Mutating a minibinder against a BamA POTRA domain

Target, a POTRA domain of Haemophilus influenzae outer membrane protein assembly factor BamA: FVAKDIRVDGVQGDLEQQIRASLPVRAGQRVTDNDVANIVRSLFVSGRFDDVKAHQEGDVLVVSVVAK

Starting minibinder, 94 residues: SREYVMFLVEIDVAEGEARLLEAMRRRLLEHSDDARAMARLAELLLERLRDRLDSDEPAVAEVEVLPYEATAWLQRRGDRWNVVIALVRRLPAQ

A model of the two together, with the target as the first chain:
């Protein structure tokens, strides 16, 4: 799907921006199922989060994390 | 479109298989309202991993209860089982 926006939930401030900048996709780009899987895996293996989830809300890609 | 979530289940080996099954089921239920499917996914994952629980070598299992797929990566770390689970829900056609 084409993600009109990308939202990062579960963190704030500099960490939110670091995560957003690290994503292989940007707002306005097509996001595939493989992109979503890769985002979740890369964030999870970083070791900083207990849970990592990604899902579509309408035209928005939502990446949700739970810090350790 | 899909939902994709990854999380860790970590259980002391001394607590046993039944505790691992319950922990996997509980964590899966945090991400889905389909209790029957989540319980079945946990059972299938444990069934596939059971003979590897006493091994130090990593193991992986993939199972499916439509519309869900689950993958678990098992590694024993000292006295704990470390199980990383990925749960994917494939939404039906629009």
């Amino acid at each position: 799907f084409v993600a009109k926006d990308i939202r990062v939930d579960g963190v704030q401030g500099d960490l939110e921006q670091q995560i957003r900048a690290s994503l292989p996709v940007r707002a306005g780009q097509r996001v595939t199922d493989n992109d979503v899987a890769n985002i979740v895996r890369s964030l999870f293996v970083s070791g900083r989060f207990d849970d990592v989830k990604a899902h579509q809300e309408g035209d928005v890609l939502v990446v949700s994390v739970v810090a350790k | 479109s899909r939902e994709y979530v990854m999380f860790l289940v970590e259980i002391d080996v001394a607590e046993g298989e039944a505790r691992l099954l319950e922990a996997m089921r509980r964590r899966l239920l945090e991400h889905s309202d389909d209790a029957r499917a989540m319980a079945r996914l946990a059972e299938l994952l444990l069934e596939r991993l059971r003979d590897r629980l006493d091994s130090d070598e990593p193991a992986v299992a993939e199972v499916e209860v439509l519309p869900y797929e689950a993958t678990a990566w098992l590694q024993r770390r000292g006295d704990r089982w470390n199980v990383v689970i990925a749960l994917v829900r494939r939404l039906p056609a629009q």

The target site combines a helix face (D33, V36, A37, V40, R41, F44) with a strand (D50 to Q56). The binder's first strand pairs with it through backbone hydrogen bonds, binder Y4 to target A54 and binder M6 to target V52. All structures and outcomes here are computed predictions, and no binding was measured. Mutations are always in the binder, and the starting design is the first running best.

Q: Binder S1, in a loop, touches target Q56, and V84, in strand 4, touches target F44. Which binds more strongly, S1Q/V84M or the running best?

A: Probably the running best, by prediction, so it stays. Both new side chains keep the old partners, but binder Y4 shifts toward target D33, V36 and A54, and both Y4 and M6 leave target V40. Losing that nonpolar contact may be the cost.

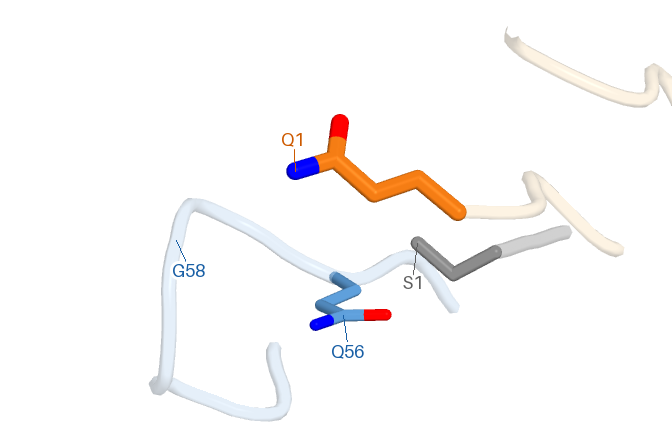
S1Q near target Q56 and G58, with the old side chain gray, the new one orange and target residues blue. These views use one predicted model apiece and draw its polar contacts as dashes; the text counts only contacts that most of the models share.

Q: Binder S1 touches target Q56, and V5, in strand 1, rests against target K53. Briefly, what does S1L/V5W do to binding?

A: It impairs predicted binding. Both contacts persist and binder R90 gains a salt bridge to target D33, but binder M6 loses target R41. The bulkier pair may unsettle the strand.

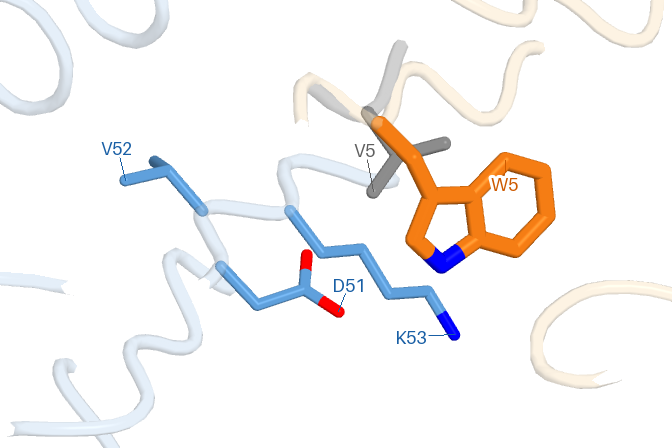
V5W beside target D51, V52 and K53.

Q: In binder strand 4, N82 has no consistent target partner and V84 meets target F44. Does N82H/V84F weaken or strengthen binding?

A: It weakens predicted binding. The binder cannot be placed reliably, so contacts offer no explanation.

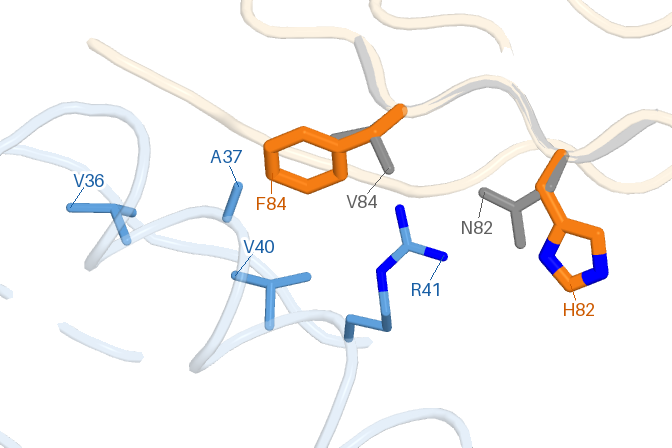
N82H/V84F near target V36, A37, V40 and R41, with the old binder overlaid on the new pose.

Q: Binder loop residue R2 forms a salt bridge with target D33. Is binding tighter, looser or the same with R2N?

A: About the same, as modelled, and R2 stays. Asparagine hydrogen-bonds to D33, and binder L8 gains a backbone hydrogen bond to target D50, perhaps offsetting the lost charge pair.

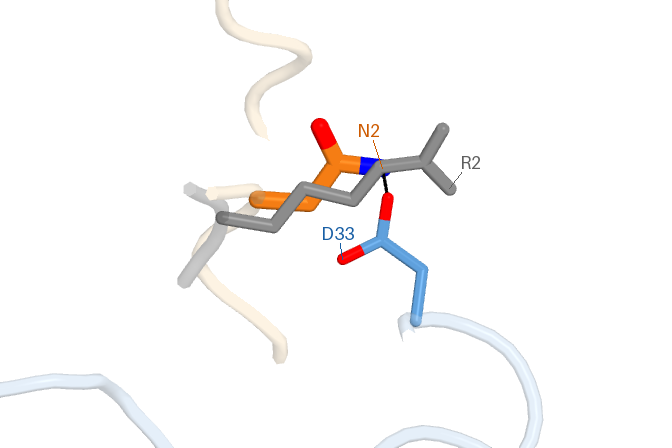
R2N beside target D33.

Q: Binder E3, in strand 1, lies against target K53 and H55, and binder V84 against target F44. Does E3Y/V84E hold the target more tightly?

A: Seemingly yes: its predicted grip is far tighter, and it becomes the running best. Both positions keep their partners, and binder R2 gains a hydrogen bond to target Q56. Tyrosine may give K53 and H55 a broader surface, while glutamate's methylenes can still meet F44. Neither mutation can be credited alone.

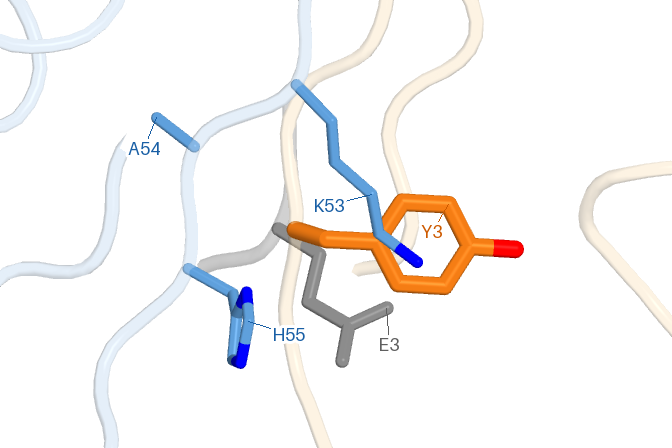
E3Y beside target K53, A54 and H55.

Q: In binder strand 1, Y4 contacts target A37 and V40, while L8 grazes target F44 and D50. How would you characterise Y4W/L8A?

A: Slightly favourable for predicted binding, so both mutations carry forward. W4 spreads over target D33, V36, A37 and A54 and keeps the backbone bond, while A8 remains marginal. Wider ring coverage or less bulk at position 8 could be responsible.

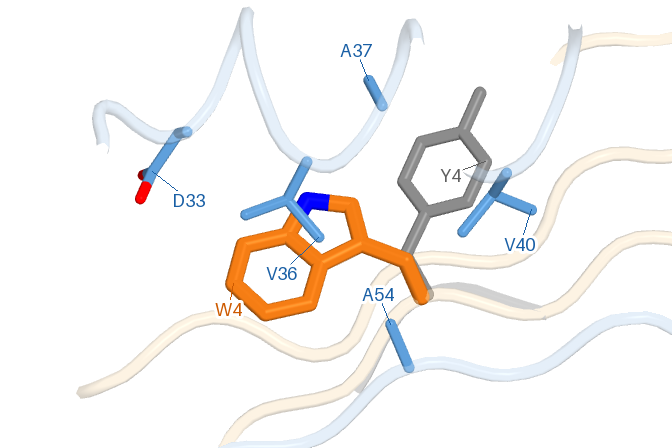
Y4W among target D33, V36, A37, V40 and A54.

Q: Binder M6 now touches target R41 and F44, and binder W73, in strand 3, also touches R41. How does M6K/W73D rank against the running best?

A: Their predicted binding looks equivalent, and neither mutation is kept. K6 retains F44 and the backbone bond, but both positions lose R41. New contacts with target D50 and D51 may compensate.

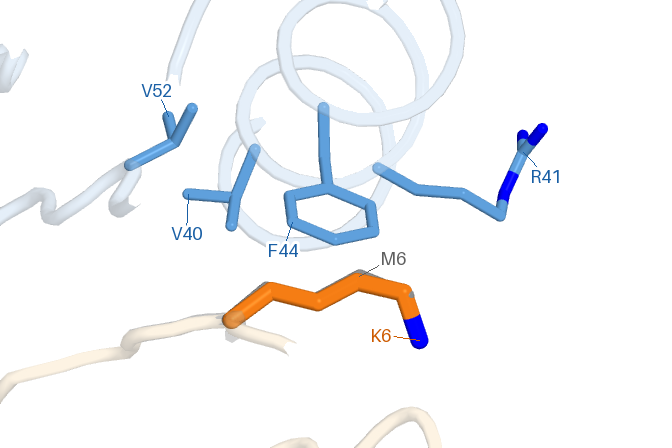
M6K near target V40, R41, F44 and V52.

Q: Binder Y3 leans on target K53 and H55. In brief, how does Y3W affect binding?

A: It impairs computed binding. Tryptophan keeps both partners, but binder H31 loses its hydrogen bond to target D51. The larger ring may subtly change how the binder sits.

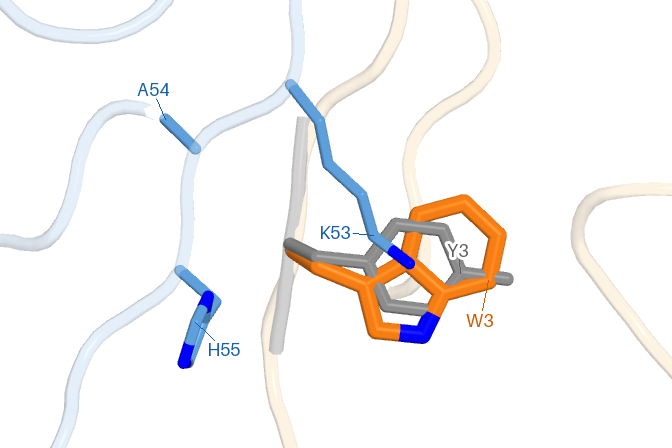
Y3W beside target K53, A54 and H55.

Q: Binder R27, in helix 1, forms a salt bridge with target D51. Does R27K weaken or strengthen binding?

A: Neither; predicted binding is steady, and R27 stays. Lysine preserves the bridge, suggesting that either positive side chain serves.

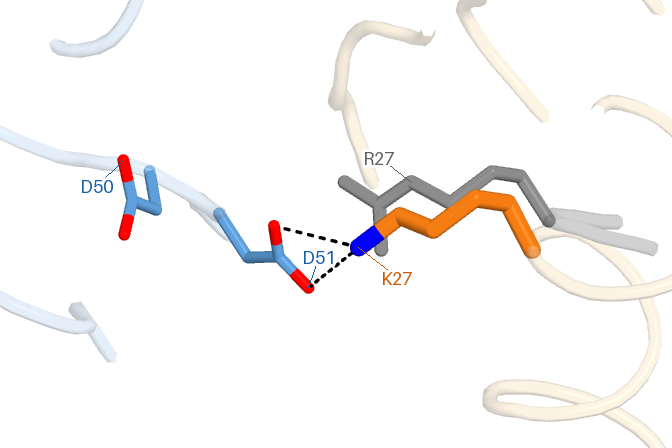
R27K beside target D50 and D51.

Q: Binder W4 covers target D33, V36, A37 and A54, while binder A8 skims target F44 and D50. What is your verdict on W4K/A8M: tighter, looser or the same?

A: Far looser, by prediction. K4 keeps the backbone bond but packs only against A37, and M8 stays marginal. The salt bridge from binder R2 to target D33 also goes. Lysine is probably a poor substitute for a ring on this largely nonpolar patch, though A8M may contribute.

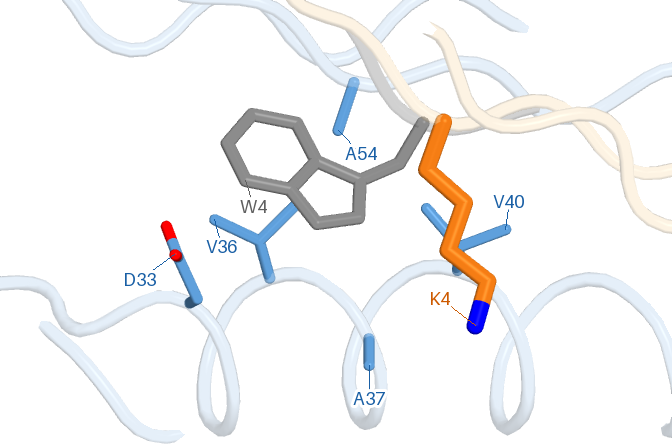
W4K among target D33, V36, A37, V40 and A54.

Q: Binder Y3 contacts target K53 and H55, and binder W73 contacts target R41. Does Y3E/W73E hold on more tightly?

A: Seemingly not; its modelled grip loosens greatly. E3 keeps only H55, and E73 makes no lasting contact. Neither glutamate forms a salt bridge, despite the target's nearby positive charges. Since an acid at 73 is tolerated in M6K/W73D, losing Y3 is the likelier cause.

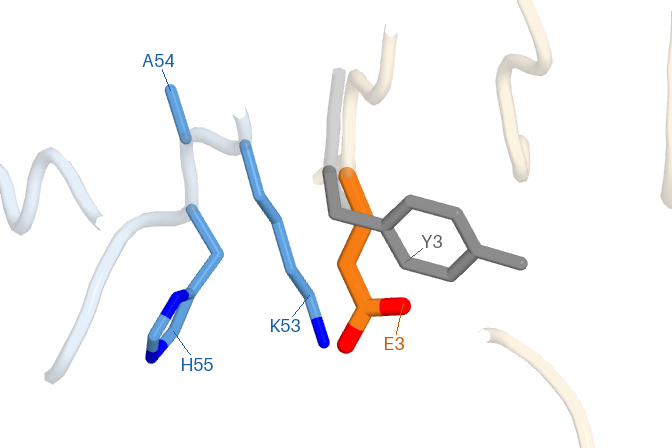
Y3E beside target K53, A54 and H55.

Q: Binder A8 brushes target F44 and D50, and binder E84 rests on F44. How would you describe the effect of A8M/E84I?

A: Slightly unfavourable: predicted binding suffers a little. Both positions keep their contacts, while binder W73 leaves target R41 and binder R90 pairs with target D33. The mild loss suggests that W4K does most of the damage in W4K/A8M.

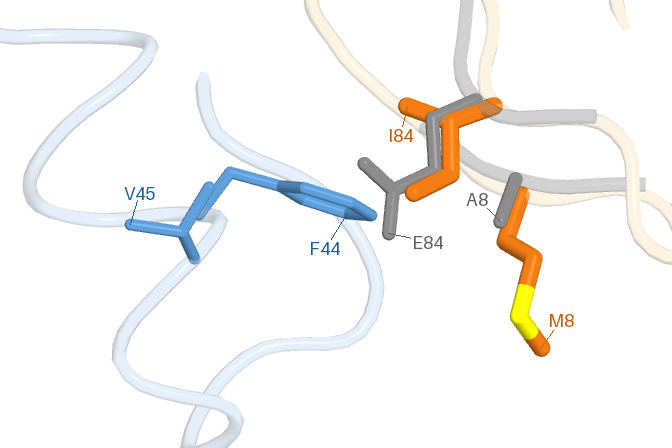
A8M/E84I near target F44 and V45.

Q: Binder L21, in helix 1, has no regular target contact, while binder E84 touches target F44. Which binds more strongly, L21E/E84L or the running best?

A: The running best, by a wide predicted margin. L84 still meets F44 and E21 finds no partner, but binder M6 and W73 both lose target R41. A charge at 21 might disturb the binder's fold, or removing E84 might cost attraction to R41.

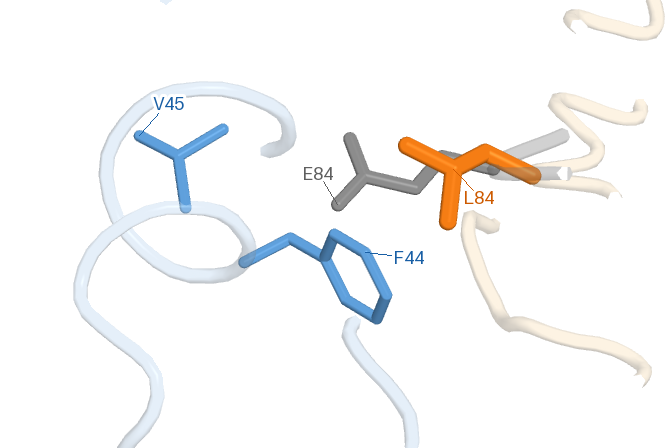
E84L near target F44 and V45.

Q: Binder A8 only just reaches target F44 and D50. Briefly, what does A8I do to binding?

A: It greatly impairs predicted binding. I8 now presses against F44, and binder E84 gains a salt bridge to target R41, yet binder W4 loses its packing against target A54 and binder W73 leaves R41. Isoleucine branches close to the backbone and may crowd the interface, outweighing the added contacts.

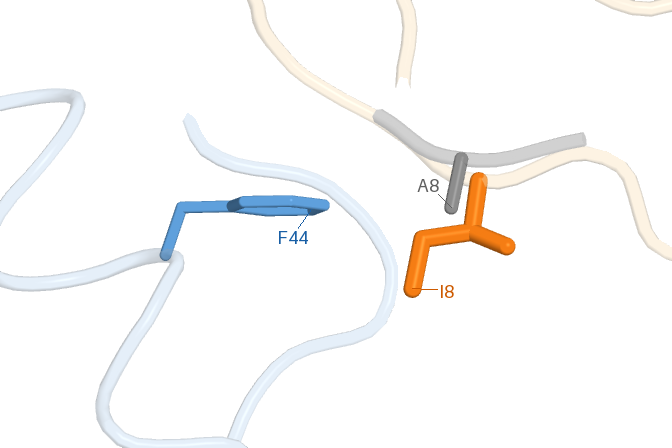
A8I beside target F44.

Q: Binder V5 sits against target K53. Does V5L weaken or strengthen binding?

A: Neither; computed binding holds about level, and V5 stays. Leucine also meets K53, so a modestly larger aliphatic side chain seems to fit.

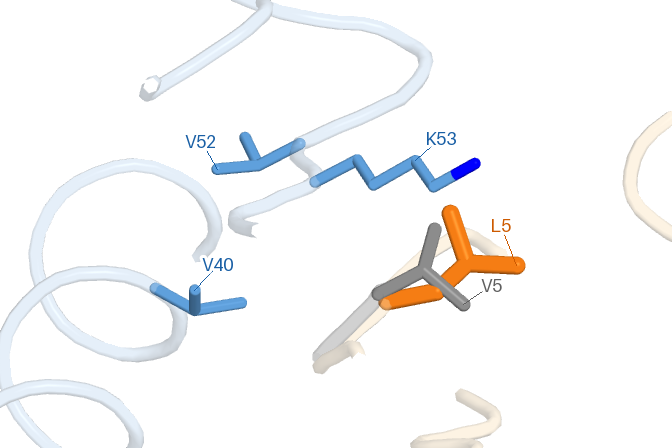
V5L near target V40, V52 and K53.

Q: Binder W4 spans target D33, V36, A37 and A54. Does W4F give tighter, looser or the same binding?

A: Slightly tighter, as predicted, making this the running best. F4 contacts target A37 and V40 and keeps the backbone bond, while binder R27 gains a hydrogen bond to the backbone of target D50. A compact, wholly nonpolar ring may suit this patch best.

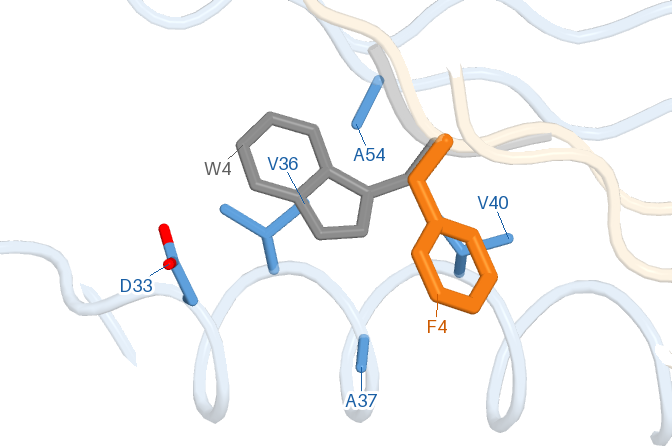
W4F among target D33, V36, A37, V40 and A54.

The best design overall carries E3Y/Y4F/L8A/V84E. Its interface is confidently modelled, and it is predicted to bind far better than the start.

Final sequence: SRYFVMFAVEIDVAEGEARLLEAMRRRLLEHSDDARAMARLAELLLERLRDRLDSDEPAVAEVEVLPYEATAWLQRRGDRWNVEIALVRRLPAQ

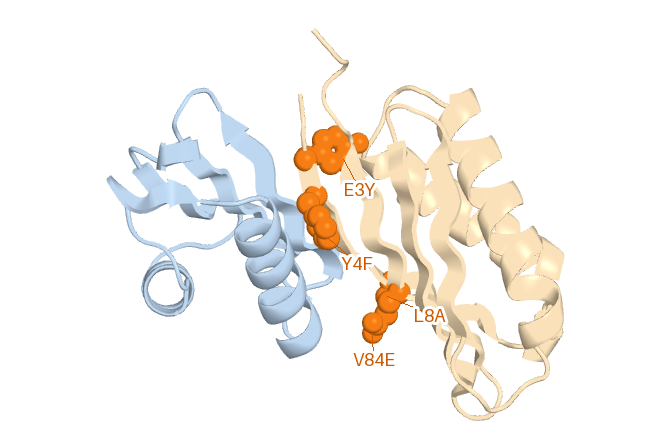
The final complex, with the target pale blue, the binder pale orange and side chains that differ from the start as orange spheres.

The predictions favour a binder strand whose positions 4 and 6 pair with the backbone of target A54 and V52. Along it, they favour tyrosine at 3 against target K53 and H55, valine or leucine at 5, an aromatic at 4, preferably phenylalanine on target A37 and V40, and small alanine at 8. Methionine at 6 covers target V40, R41 and F44, though lysine is tolerated alongside W73D.

Around that strand, the favoured designs offer target D33 an arginine or asparagine at 2, target D51 a positive charge at 27, and target F44 a glutamate at 84, although 84 is never mutated alone. The predictions argue against tryptophan at 3 and isoleucine at 8 and, from paired mutations only, against glutamate at 3, lysine at 4, tryptophan at 5 and larger hydrophobic residues at 84.